Student: The target is a CBS domain protein from Halobacteria: MSEHATLVEEAMTETLEIIQPEETVSTAATEMRRRGLGALLVTTAPPAIVTKSDILDAAADGRDPTTATVEVVMTQPAEAVPPDCPLNEAAAMMTTFDTDHIPVADDDFLGMVSMADITARES

The starting design is a 65-residue minibinder: MSGPARAGFRIIMFNLDRMAKSNGGKLSPSSEAQLRKKLAKIQKKFPDDAAYFRERFEAALKALQ

Where do they meet?

Tutor: The binder's first two helices cover a target loop running from T75 to P82 and a helix bearing E89, A92, M93, T96 and F97, with D98 just beyond. The structures and binding effects here are all predictions and may be mistaken.

Student: The first step is the replacement Q34F. In binder helix 2, Q34 touches target T75 and E79 and hydrogen-bonds to E79. What happens?

Tutor: It is predicted to bind worse. The ring rests against target P77 and E79 but cannot form that hydrogen bond, so this spot probably prefers a polar side chain. The start remains our working design.

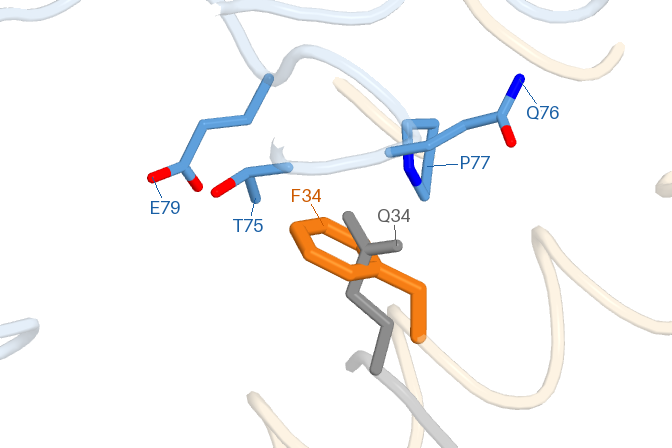
Q34F near target T75, Q76, P77 and E79, with the old side chain gray, the new one orange and target residues blue. Dashes in these pictures mark polar contacts in a single prediction; the text follows the consensus of the predictions, so the two can differ.

Student: What about K41Y? That helix 2 lysine lies against target F97 and forms a salt bridge with D98.

Tutor: It is expected to hurt greatly, and no reliable bound arrangement emerges. Losing the positive charge beside D98 is a plausible cause, as is the rigid ring. We keep lysine.

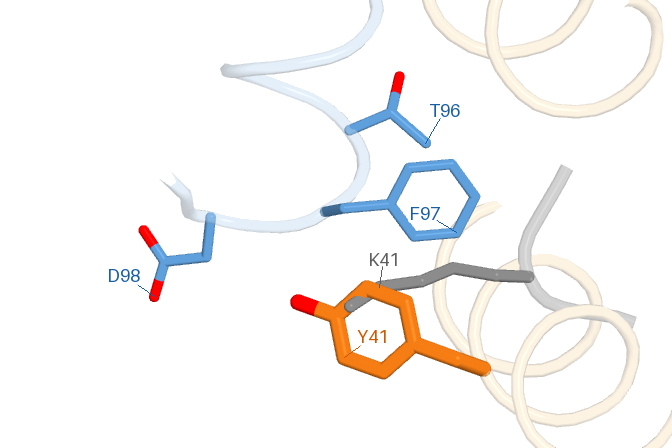
K41Y beside target T96, F97 and D98.

Student: Next come R10W, K37H and K45N together. R10, in helix 1, pairs with target E89. In helix 2, K37 has no lasting contact and K45 touches target T96.

Tutor: The combination is predicted to bind far worse and is dropped. The binder's placement becomes uncertain, so contacts cannot show which replacement is responsible.

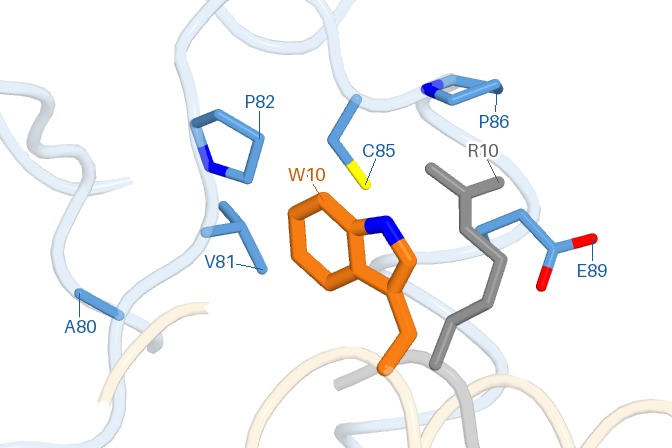
R10W with target A80, V81, P82, C85, P86 and E89.

Student: And A7K, where a helix 1 alanine sits against target E89?

Tutor: That is expected to be a much weaker binder, again without a dependable docked structure. Lysine might seem a good partner for glutamate, but there is probably too little room where the helices meet. Alanine stays.

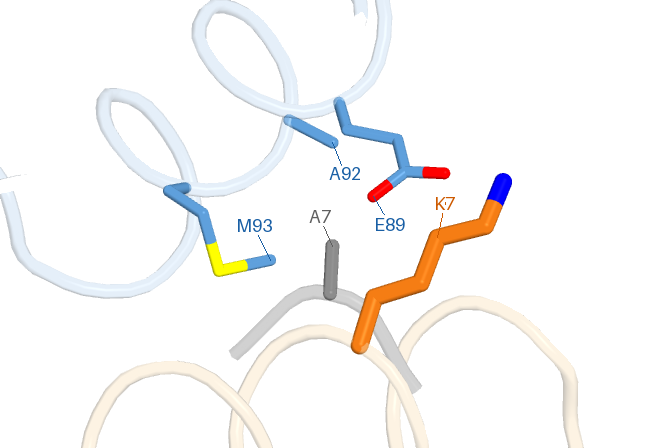
A7K facing target E89, A92 and M93.

Student: How does I11L fare? I11, in helix 1, touches target V81 and M93.

Tutor: It is predicted to strengthen binding and enters the working design. Leucine contacts target M93 and F97, while binder K45 gains a hydrogen bond to the T96 backbone. Leucine branches farther from the backbone than isoleucine, which may suit this hydrophobic patch better.

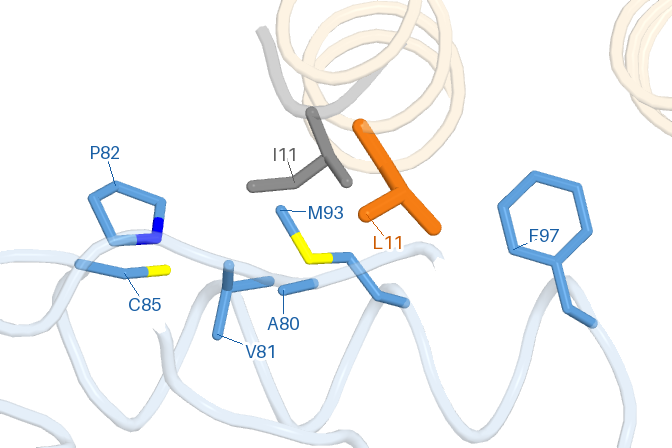
I11L among target A80, V81, P82, C85, M93 and F97.

Student: Now take F14Y, S31D and Q34K. F14, in helix 1, covers target A80, V81 and P82, and S31, in helix 2, grazes Q76 and P77. Q34 has its T75 and E79 contacts plus a hydrogen bond to the P77 backbone.

Tutor: Together they are predicted to weaken binding sharply, so none is kept. Y14 retains the ring's contacts and hydrogen-bonds to the target A105 backbone, D31 still only grazes the loop, and K34 trades glutamine's contacts for a bond to the Q76 backbone. That trade, or extra negative charge facing an acidic target, could be costly, but neither is isolated.

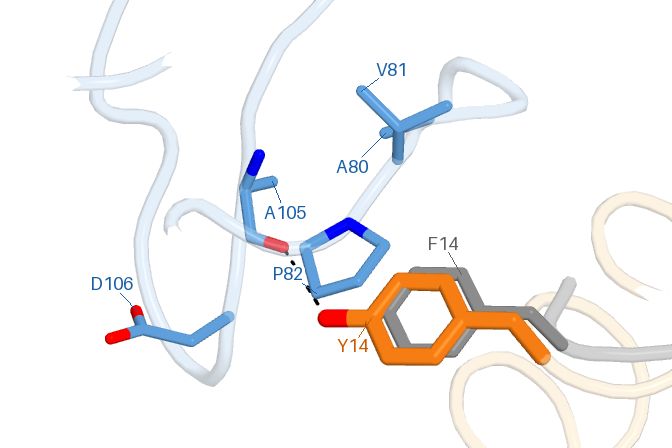
F14Y with target A80, V81, P82, A105 and D106.

Student: What does M19W do? This helix 1 methionine leans on target P77 and E79.

Tutor: It is expected to help, and we carry it forward. Tryptophan spans target P77, A78 and E79 and hydrogen-bonds to the A78 backbone. A broad ring with an NH donor plausibly suits an exposed loop. Binder Q34 leaves E79 and bonds to the Q76 backbone, so its bond to E79 seems dispensable.

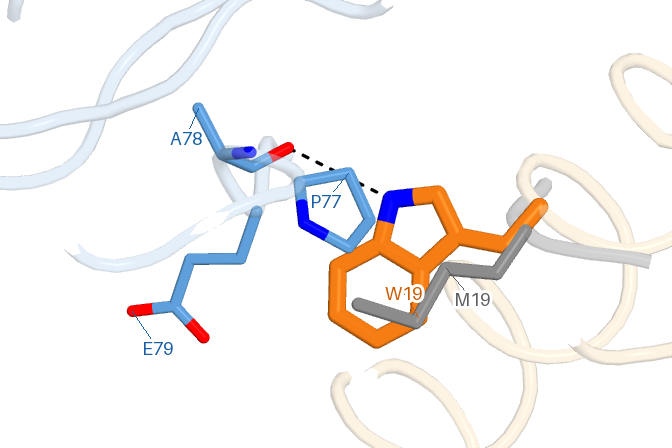
M19W against target P77, A78 and E79.

Student: Suppose we combine A7S, G8H and K38D. In helix 1, A7 touches target E89 and G8 brushes F97. In helix 2, K38 rests on F97 and forms a salt bridge with E79.

Tutor: The result is predicted to bind much worse and is set aside. S7 still touches E89, and H8 reaches target A92, M93 and T96, hydrogen-bonding to T96. D38, however, puts a negative charge close to E79. That repulsion is a likely contributor, though the other replacements may share the blame.

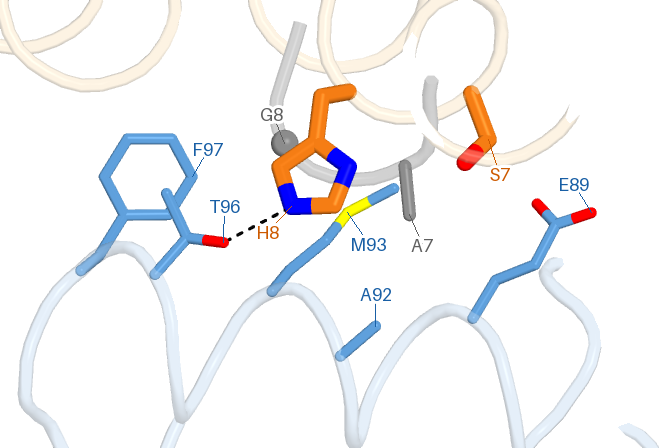
G8H and A7S near target E89, A92, M93, T96 and F97.

Student: What of G3M, R18L and S22Q, all in helix 1? G3 and S22 make no steady contact, while R18 hydrogen-bonds to the target A78 backbone.

Tutor: This is expected to be a stronger binder and becomes the working design. M3 lies across target N88, E89 and A92, and Q22 reaches P46. L18 gives up the hydrogen bond and only skims A80 and D106. Extending the interface at both ends of the helix may explain the gain, but no single replacement can take the credit.

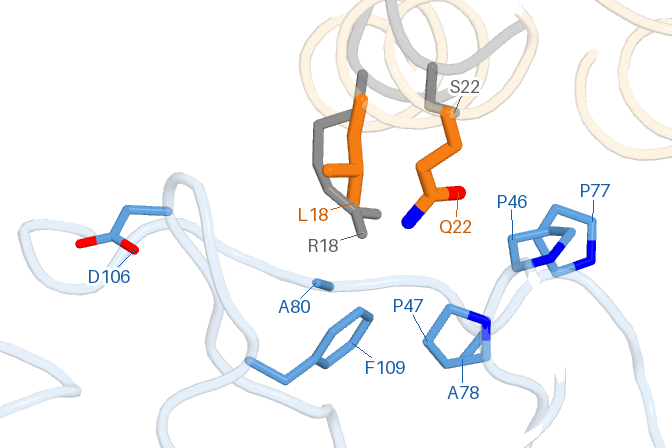
R18L and S22Q with target P46, P47, P77, A78, A80, D106 and F109.

Student: How about F14L alone, replacing the ring over target A80, V81 and P82?

Tutor: It is predicted to weaken binding. Of those residues, leucine reaches only P82, and contacts shift nearer the start of helix 1. The flat ring probably covers this loop more fully, so F14 stays.

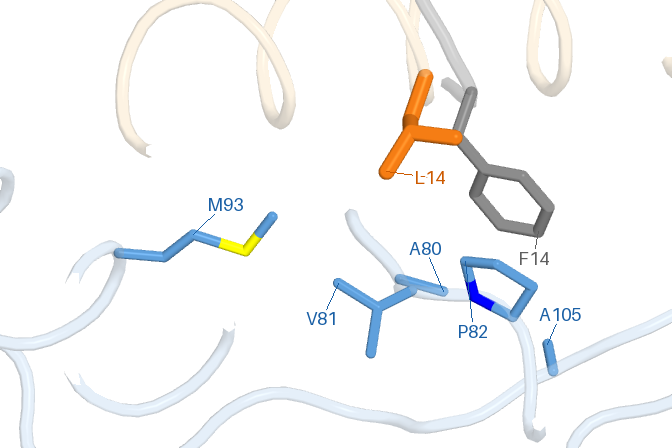
F14L near target A80, V81, P82, M93 and A105.

Student: And P4A, A7N and F14W? P4, early in helix 1, lightly contacts target A92 and T96, A7 now meets E89 and M93, and F14 covers the same loop.

Tutor: That set is expected to hurt badly and is discarded. No trustworthy complex emerges. Crowding at binder position 7 would agree with A7K, but the larger ring or the lost proline could also matter.

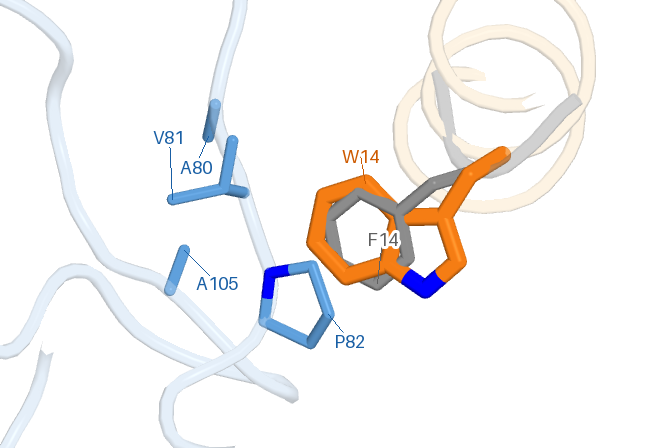
F14W beside target A80, V81, P82 and A105.

Student: What if R10G removes the arginine that pairs with target E89?

Tutor: Predicted binding is about the same, and the working design keeps R10. Glycine makes no stable contact, so this salt bridge appears to add little here. Binder R6 also pairs with E89 in the working design and may compensate. This cautions against blaming the earlier R10W combination on the lost bridge.

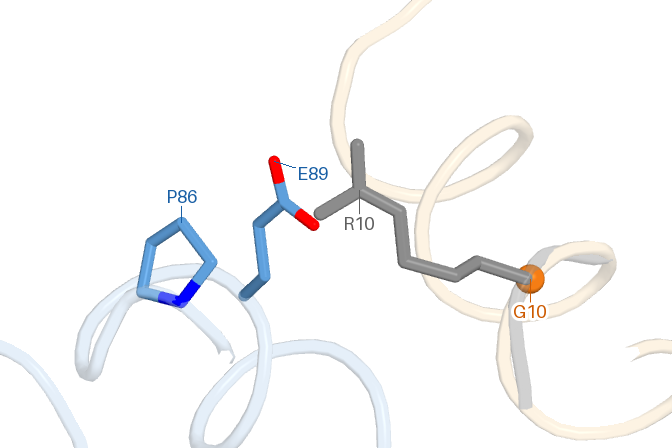
R10G near target P86 and E89.

Student: Does L18V matter, given that L18 only skims target A80 and D106?

Tutor: It is expected to be a weaker binder, so leucine stays. Valine makes no persistent contact. So small a change in contacts explains little, and valine's lower tendency to form helices may contribute.

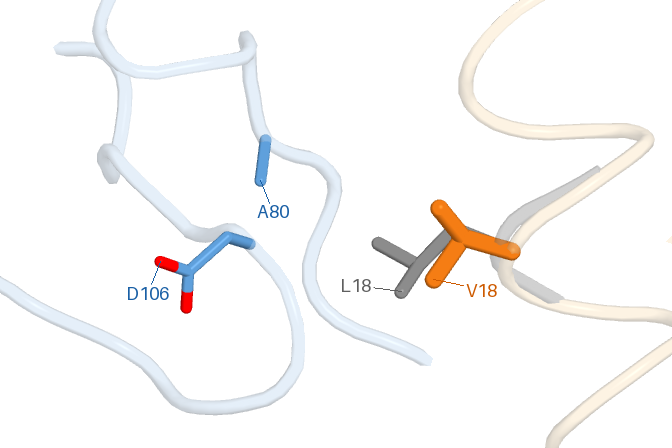
L18V with target A80 and D106.

Student: Consider K38T, K41R and F46E. K38 pairs with target E79 and touches F97, K41 pairs with D98, and F46, in the loop after helix 2, brushes T96.

Tutor: They are predicted to bind far worse, and none is retained. T38 hydrogen-bonds to E79 and touches F97, R41 lies on F97 without pairing with D98, and E46 loses contact. Binder W19 also loses its hold on target A78, as does Q22 on P46. The missing salt bridges are plausible causes, but the effects cannot be separated.

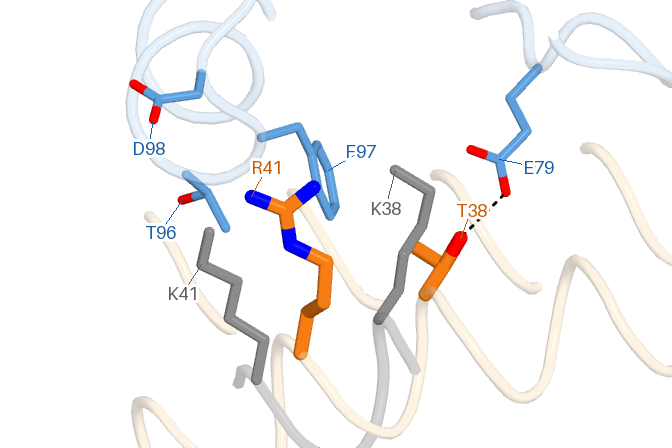
K38T and K41R facing target E79, T96, F97 and D98.

Student: What happens with G8A, W19M and R54K? G8 brushes target F97, W19 spans P77 to E79 and bonds to the A78 backbone, and R54, in helix 3, has no regular target contact.

Tutor: Binding is expected to be essentially unchanged, so the working design stands. A8 meets target T96 and F97, M19 keeps P77 and E79 but loses A78, and K54 still makes no steady contact. Binder Q34 regains its bond to E79. Since M19W alone is predicted to help, the alanine may offset its reversal, although that is not tested separately.

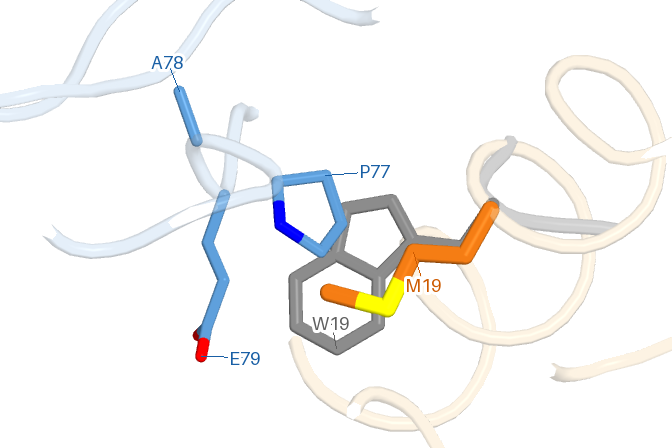
W19M against target P77, A78 and E79.

Student: And K38Y by itself, replacing the lysine that pairs with target E79 and rests on F97?

Tutor: It is predicted to bind worse, and lysine stays. Tyrosine still touches F97 but offers E79 only a neutral hydrogen bond, while binder Q34 loses its bond to the Q76 backbone. Positive charge probably matters here, consistent with the combinations containing K38D and K38T.

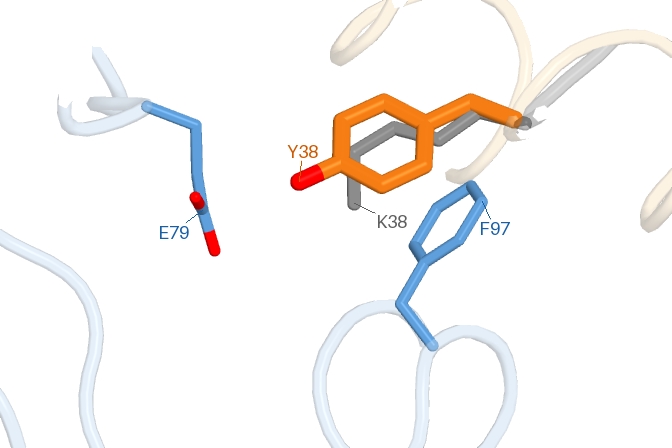
K38Y beside target E79 and F97.

Student: Which design comes out best overall?

Tutor: The one carrying G3M, I11L, R18L, M19W and S22Q. It has a confidently modelled interface and is predicted to bind far better than the start: MSMPARAGFRLIMFNLDLWAKQNGGKLSPSSEAQLRKKLAKIQKKFPDDAAYFRERFEAALKALQ

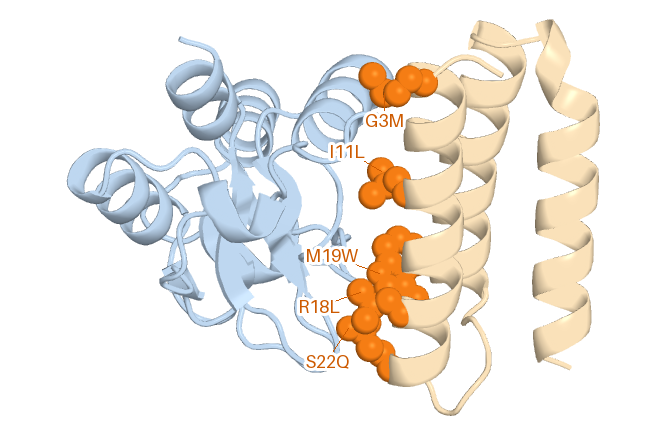
The whole final complex, with the target pale blue, the binder pale orange and side chains that differ from the start as orange spheres.

Student: So what does this target want from a binder?

Tutor: The predictions favor a hydrophobic center, with binder L11 against target M93 and F97, and I12 and I42 also on F97. Along the target loop, they favor phenylalanine at binder position 14, tryptophan at 19 and polar glutamine at 34. N15 also bonds to the A80 backbone there, though it is never varied. Lysines at binder positions 38 and 41 complement target E79 and D98, whereas R10's salt bridge seems optional. M3, L18 and Q22 are favored as a group, with leucine preferred to valine at 18.

The predictions argue against a long side chain at binder position 7, shrinking F14 to leucine, aromatic rings at 34, 38 or 41, and probably negative charge beside target E79.